# Mutating a minibinder against a Hymenobacter DUF6985 protein

The target, a DUF6985 domain-containing protein or one domain of it: MLNWKETLRFSEFEGLTATVLLDFLRRKEPVSISFGEYGDMTELTSEAEAATEILLQRLPDLEQIVASTAFEHYQNVSREFKRIYGEKVEIPFAADAAALLPFYQLQRIYLPEDSEEGRFGLGFECEWEIEHGFGIQFRNWKIVEVGGDAEAFSFYD

The starting binder, 64 residues long: MLDEILRAIREVPRDIARNADQQILREARRRGDRGGAREEIEEANSFLDDFFRRIFRAVIDLFS

Predicted complex (target, then binder):
Amino acid sequence: MLNWKETLRFSEFEGLTATVLLDFLRRKEPVSISFGEYGDMTELTSEAEAATEILLQRLPDLEQIVASTAFEHYQNVSREFKRIYGEKVEIPFAADAAALLPFYQLQRIYLPEDSEEGRFGLGFECEWEIEHGFGIQFRNWKIVEVGGDAEAFSFYD
Amino acid sequence: MLDEILRAIREVPRDIARNADQQILREARRRGDRGGAREEIEEANSFLDDFFRRIFRAVIDLFS
């Protein structure tokens, strides 16, 4: 039986990380969890462990808000992309949030060094924004940042 | 081949920006000034966007 804590690893360049098999947004894939900001956390604290466990337990409750947020982001990016590049670069077509699900995938969860329940970032690969990725940051279980990779891992306070 | 080149031009700035942003945040944390990092990250990302959009456009024009 694979427990995410049994996959904990530290390296100078990746920091403290784990891998968990998650069923999220109709995908069942390995997802990386990055602890601490930018490689400074070397050991899992009790606070980080607790924050991670409640996050993984409650992640299914976030599927609807994540899917609708992704679709809104997709619409905004698609409009801007056509304005800048014209029709020479194709992006996927999706009429609604459900149709968009095959075109993005949760890759990484970010937890800040100062562990706090409901404060984390979600980093996605997506087919409509290769240049920046798609990232969502939560605080107190509410979305506070939406954008690219930086929005997932940049905890400014 | 062209599609692969264009995709690489779009992917490379993402990797560069992510690494730069993380370095900016690491340094800001060492200074005790995480709040100041937002402006630095936004400036770095904007520079990379402008730079790689020009490259992307040049490649498109070359092969059109």
């Amino acid at each position: 039986m694979l427990n995410w804590k049994e996959t904990l690893r530290f390296s100078e360049f990746e920091g403290l990380t784990a891998t968990v098999l998650l069923d999220f947004l109709r995908r069942k894939e390995p997802v990386s969890i990055s602890f601490g900001e930018y490689g400074d956390m070397t050991e899992l604290t009790s606070e980080a462990e607790a924050a991670t466990e409640i996050l993984l337990q409650r992640l299914p409750d976030l599927e609807q808000i994540v899917a609708s947020t992704a679709f809104e982001h997709y619409q905004n990016v698609s409009r801007e992309f056509k304005r800048i590049y014209g029709e020479k670069v194709e992006i996927p077509f999706a009429a609604d949030a459900a149709a968009l699900l095959p075109f993005y995938q949760l890759q990484r969860i970010y937890l800040p060094e100062d562990s706090e329940e409901g404060r984390f970032g979600l980093g996605f690969e997506c087919e409509w924004e290769i240049e920046h990725g798609f990232g969502i940051q939560f605080r107190n279980w509410k979305i506070v940042e939406v954008g690219g990779d930086a929005e997932a891992f940049s905890f400014y306070d | 081949m062209l599609d692969e080149i264009l995709r690489a031009i779009r992917e490379v700035p993402r990797d560069i920006a992510r690494n730069a942003d993380q370095q900016i945040l690491r340094e800001a944390r060492r200074r005790g000034d995480r709040g100041g990092a937002r402006e630095e990250i936004e400036e770095a990302n904007s520079f990379l966007d402008d730079f790689f959009r020009r490259i992307f456009r040049a490649v498109i024009d070359l092969f059109s």

The site combines acidic target residues (Asp40, Glu131, Asp149) with aromatic ones (Tyr38, Tyr85, Phe153, Tyr156), and the binder lays two helices against it. All structures and outcomes here are computed, not measured, and real binding may differ. Each mutant is built from, and compared with, the working design, the best so far.

## Mutant 1

Suppose the binder carries arginine 10 to phenylalanine, arginine 38 to lysine and isoleucine 60 to leucine. Does it become a poorer binder?

Prediction: Yes, far poorer, with no reliable placement on the target. The original arginines pair with target Glu131 and Glu145, and the isoleucine touches target Lys88. Phenylalanine cannot form a salt bridge, but any of the three mutations could be responsible.

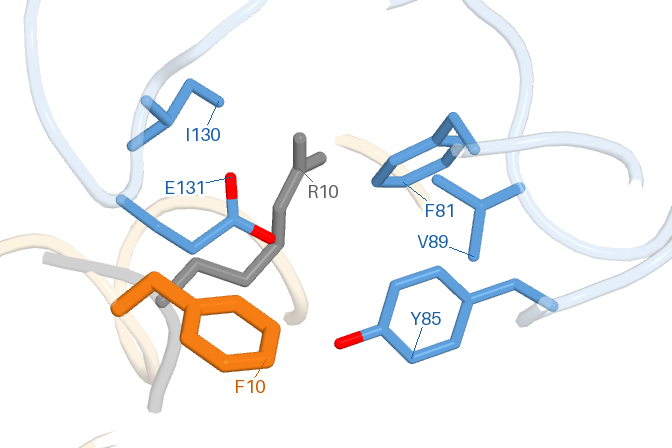
Arginine 10 to phenylalanine, overlaid near target Ile130 and Glu131, with the old side chain gray, the new one orange and target residues blue. Throughout, dashed lines are the polar contacts of just the one model drawn; the text counts only contacts that most of the models share.

## Mutant 2

Do arginine 29 to tyrosine and aspartate 49 to glutamate raise, lower or preserve binding?

Prediction: They lower it sharply, leaving no dependable pose. Binder Arg29 bridges target Asp40 and Glu113, while binder Asp49 hydrogen-bonds to target His132. Losing the charge, lengthening the acid, or both may explain this.

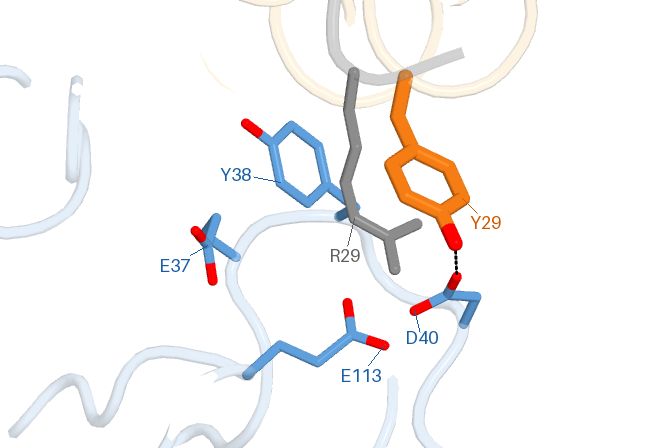
Arginine 29 to tyrosine, with target Asp40 and Glu113.

## Mutant 3

How do proline 13 to asparagine, arginine 14 to histidine and arginine 34 to methionine alter recognition?

Prediction: Recognition worsens. The asparagine reaches target Glu131, but the histidine gives up salt bridges to target Glu125 and Asp149, hydrogen-bonding to the latter instead. The methionine loses those to target Glu37 and Asp157. The missing charges probably outweigh the new contacts.

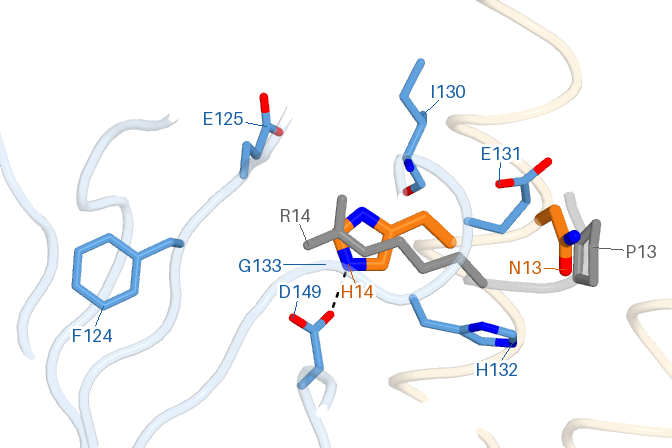
Arginine 14 to histidine and proline 13 to asparagine, with target Glu131 and Asp149.

## Mutant 4

With glutamate 11 to leucine and aspartate 21 to leucine, is the binder stronger or weaker?

Prediction: Much weaker, and its position is uncertain. The two first-helix acids lie against target Ile130 and Phe153. Leucine seems a natural partner for both, so the contacts do not explain the loss.

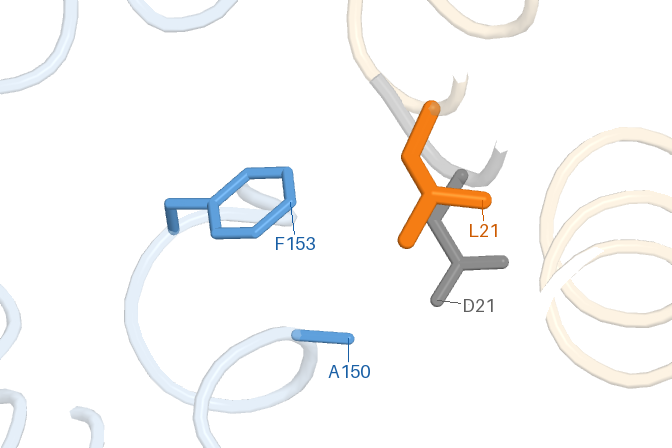
Aspartate 21 to leucine, with target Ala150 and Phe153.

## Mutant 5

Does leucine 25 to glutamine gain or lose affinity?

Prediction: It loses a great deal, and no convincing complex forms. Binder Leu25 nestles among target Tyr38, Phe153, Ser154 and Tyr156. A polar amide probably suits this largely aromatic patch poorly.

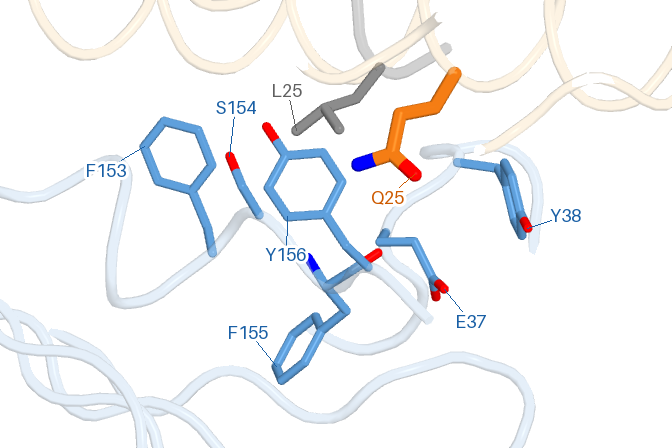
Leucine 25 to glutamine, with target Tyr38, Phe153 and Tyr156.

## Mutant 6

With proline 13 to isoleucine, does the binder hold on as well as before?

Prediction: Yes, and even better. The proline has no lasting target contact, whereas isoleucine rests against target Glu131. Removing a proline may also steady the first helix. This becomes the working design.

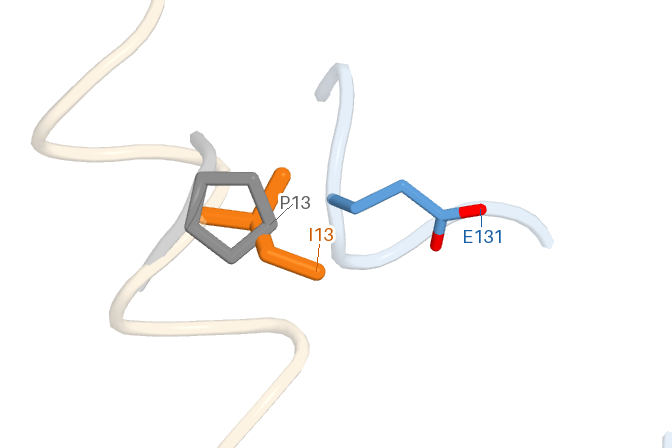
Proline 13 to isoleucine, with target Glu131.

## Mutant 7

Suppose glutamine 22 to arginine is present. Does the binder become poorer?

Prediction: Yes. The glutamine touches target Tyr38 and Phe153; arginine keeps the first, leaves the second and hydrogen-bonds to the backbone of target Phe13. Binder Arg10 also swaps target Glu131 for Glu125, so the longer side chain may disturb how the helix sits.

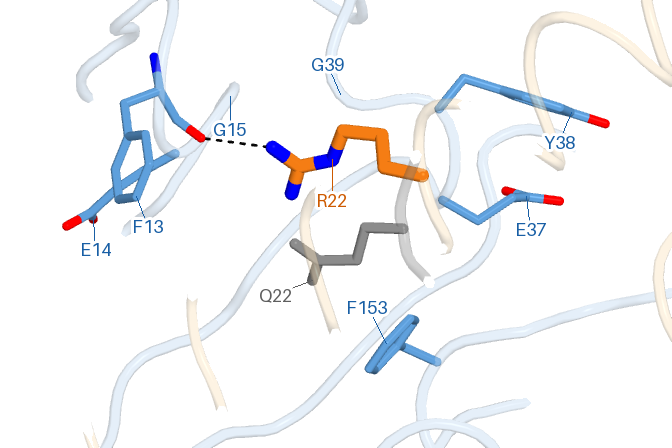
Glutamine 22 to arginine, with target Phe13, Tyr38 and Phe153.

## Mutant 8

Do glutamine 22 to valine and arginine 38 to leucine raise, lower or preserve binding?

Prediction: They lower it greatly, and the binder finds no clear seat. Valine has less reach toward target Tyr38 and Phe153, and leucine cannot replace the arginine's salt bridge to target Glu145. Either could matter.

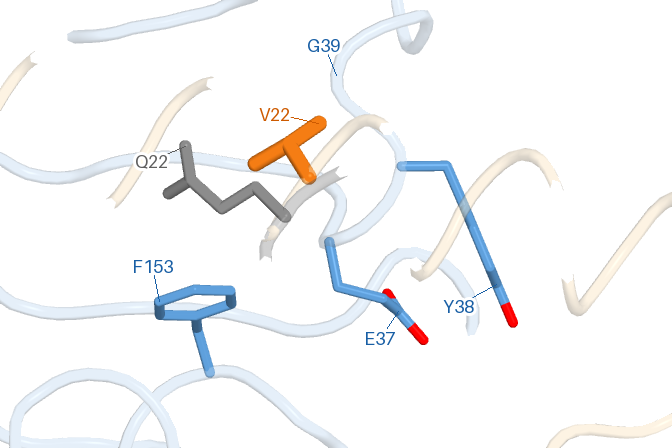
Glutamine 22 to valine, with target Tyr38 and Phe153.

## Mutant 9

How do leucine 6 to tryptophan, arginine 14 to glutamate and isoleucine 60 to threonine alter recognition?

Prediction: Recognition worsens markedly. The glutamate loses the arginine's bonds to target Gln107, Phe124 and Asp149, and brings negative charge to an acidic area, a likely cause. The threonine lets go of target Tyr85, Lys88 and Val89, and the tryptophan finds no lasting partner.

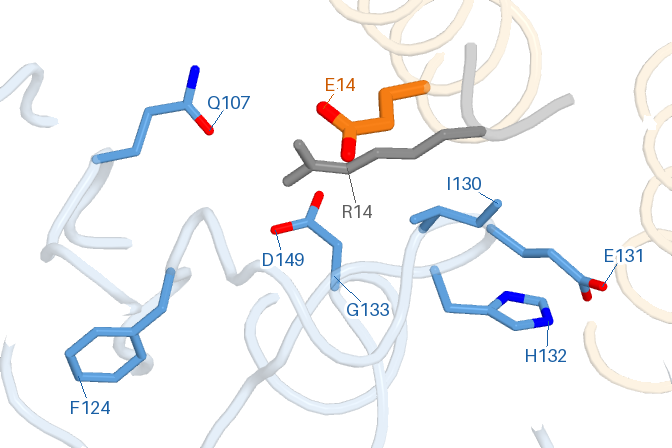
Arginine 14 to glutamate, with target Gln107, Phe124 and Asp149.

## Mutant 10

With isoleucine 13 to arginine and isoleucine 41 to valine, is the binder stronger or weaker?

Prediction: Stronger. Binder Arg13 still lies against target Glu131 and adds hydrogen bonds to its backbone and to target His132. The valine only grazes target Tyr156, where isoleucine made fuller contact. The arginine is the likelier contributor, though it is not tested alone. Both mutations join the working design.

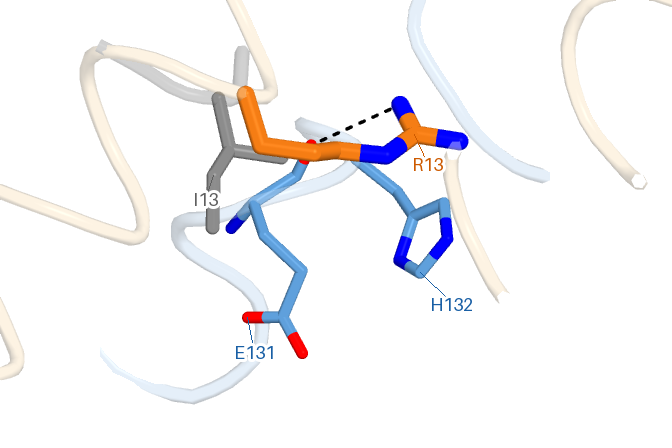
Isoleucine 13 to arginine, with target Glu131 and His132.

## Mutant 11

Does combining leucine 25 to phenylalanine, aspartate 49 to alanine and arginine 57 to glutamine gain or lose affinity?

Prediction: It loses heavily, with no trustworthy pose. Phenylalanine may crowd the leucine's place beside target Phe153 and Tyr156. Alanine cannot hydrogen-bond to target His132, and glutamine may miss the backbone of target Ile84, which the arginine reaches. These effects cannot be separated.

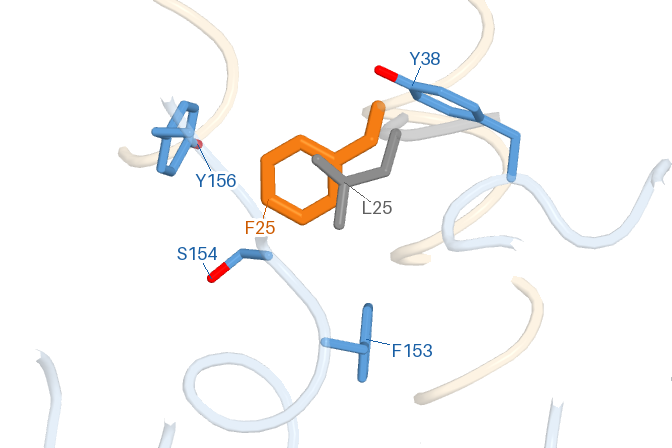
Leucine 25 to phenylalanine, with target Phe153 and Tyr156.

## Mutant 12

With arginine 18 to isoleucine, serine 46 to arginine and isoleucine 60 to valine, does the binder hold on as well?

Prediction: Yes, and better. Binder Ile18 gives up a salt bridge to target Asp149 but stays against it and target Phe153, whose ring may prefer a nonpolar neighbour. The valine touches target Lys88 instead of Tyr85 and Val89, while position 46 has no stable contact before or after. No single mutation can be credited, and all three join the working design.

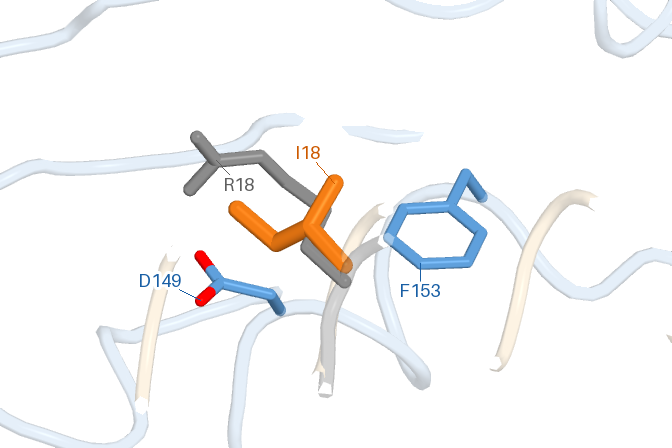
Arginine 18 to isoleucine, with target Asp149 and Phe153.

## Mutant 13

Suppose alanine 8 to glutamate, arginine 10 to lysine and glutamine 22 to arginine are present. Is the binder poorer?

Prediction: Yes. The lysine loses the salt bridge to target Glu131, and the glutamate stays clear of the target. Binder Arg22 gains hydrogen bonds to target Gly36 and Tyr38, but these apparently do not compensate, and the second helix sheds contacts with target Lys88 and Val89.

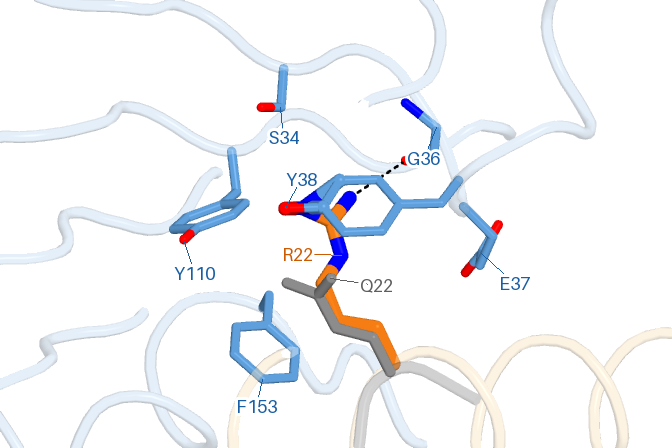
Glutamine 22 to arginine, with target Gly36, Tyr38 and Phe153.

## Mutant 14

Do aspartate 3 to arginine and asparagine 45 to arginine raise, lower or preserve binding?

Prediction: They lower it steeply. From positions with little previous contact, the arginines reach the backbone of target Glu90 and Glu127 and the charge of target Glu151, respectively. However, the binder shifts, and its Arg10 and Arg13 lose their bonds to target Glu131, probably a poor trade.

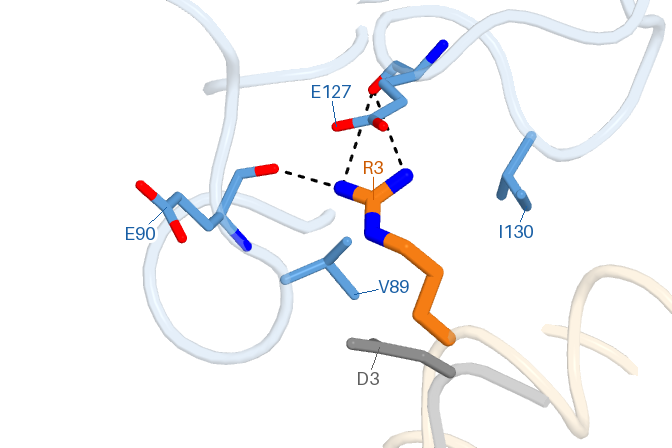
Aspartate 3 to arginine, overlaid near target Glu90 and Glu127.

## Mutant 15

How do glutamine 22 to arginine, asparagine 45 to arginine and serine 64 to asparagine alter recognition?

Prediction: Recognition worsens greatly. Binder Arg22 again leaves target Phe153, binder Arg45 pairs with target Glu151, and the terminal asparagine has no lasting contact. Binder Arg30 loses target Asp40, and binder Arg34 slips off target Phe155 and Tyr156, suggesting that new contacts displace more useful ones.

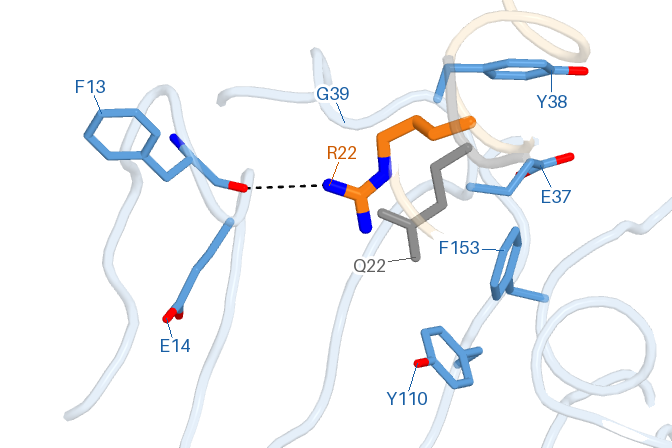
Glutamine 22 to arginine, with target Phe13 and Tyr38.

## Mutant 16

With aspartate 3 to arginine alone, is the binder stronger or weaker?

Prediction: Weaker. The arginine again bonds to the backbone of target Glu90 and Glu127, and the binder moves. Its Arg7 and Arg10 lose salt bridges to target Glu127 and Glu131. The loss is milder than in mutant 14, suggesting that binder Arg45 adds harm there.

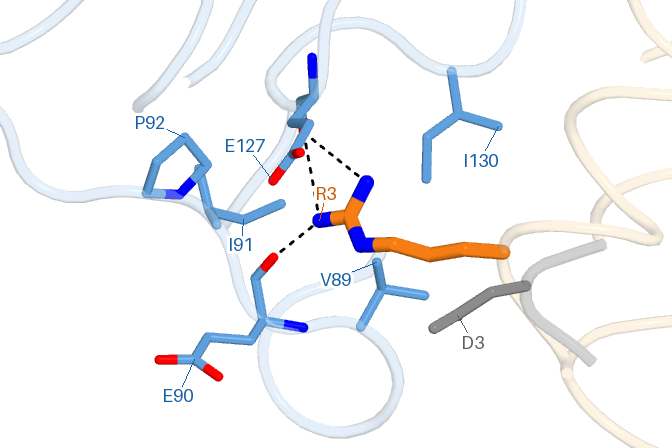
Aspartate 3 to arginine, overlaid near target Glu90, Glu127 and Ile130.

## Mutant 17

Does combining arginine 13 to histidine, arginine 14 to lysine and asparagine 19 to lysine gain or lose affinity?

Prediction: Neither; affinity is about the same. The histidine still touches target Glu131, and binder Lys14 keeps the salt bridge to target Asp149, though both lose the arginines' hydrogen bonds. Position 19 loses only a glancing contact with target Phe13. The retained charge may suffice. The working design stays unchanged.

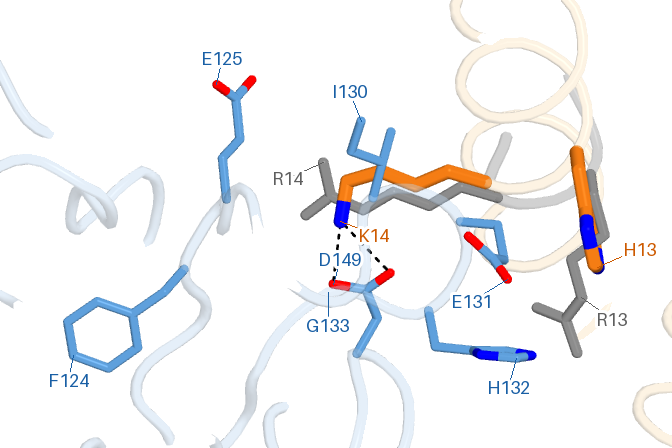
Arginine 14 to lysine and arginine 13 to histidine, with target Glu131 and Asp149.

## Mutant 18

With arginine 14 to histidine alone, does the binder hold on as well as before?

Prediction: No, far less well. The histidine hydrogen-bonds to target Asp149 but loses the salt bridge, along with the bonds to target Gln107 and Phe124. Since lysine is tolerated in mutant 17, a long, positively charged side chain seems to be what counts.

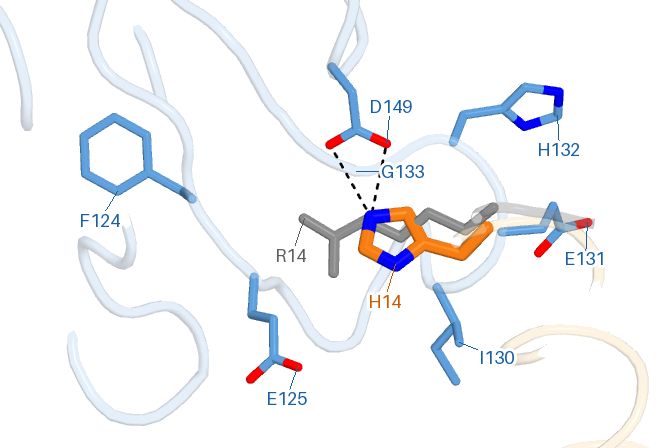
Arginine 14 to histidine, with target Phe124, Glu131 and Asp149.

## What this target wants

The best design is mutant 12, predicted to bind far better than the start, with a confidently modelled interface. It carries proline 13 to arginine, arginine 18 to isoleucine, isoleucine 41 to valine, serine 46 to arginine and isoleucine 60 to valine.

Its sequence: MLDEILRAIREVRRDIAINADQQILREARRRGDRGGAREEVEEANRFLDDFFRRIFRAVVDLFS

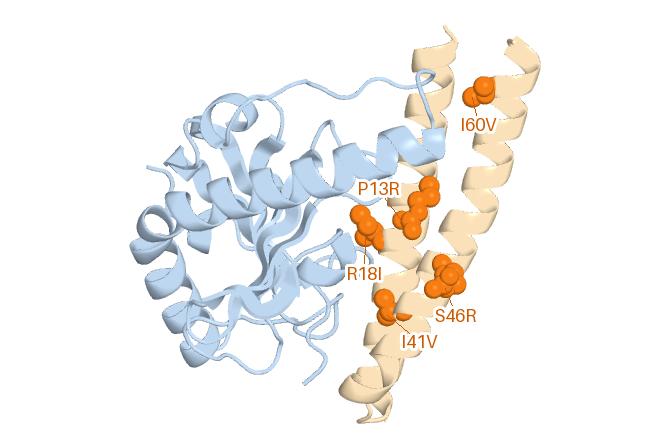
The final complex, with the target pale blue, the binder pale orange and side chains that differ from the start as orange spheres.

The predictions favor a positive charge at binder position 14, facing target Asp149, and leucine at 25, among the target's aromatic rings. They also favor glutamine over arginine at 22 and a residue other than proline at 13, such as arginine reaching target Glu131.

With less certainty, because these positions change only alongside others, they favor arginines at binder positions 10, 29, 34 and 38 facing target acids, aspartate at 49 beside target His132, and isoleucine at 18 against target Phe153.

They disfavor histidine or glutamate at binder position 14, glutamine at 25, and extra arginines at 3, 22 and probably 45. Even on this acidic surface, a new bond is not expected to help if it pulls existing contacts apart.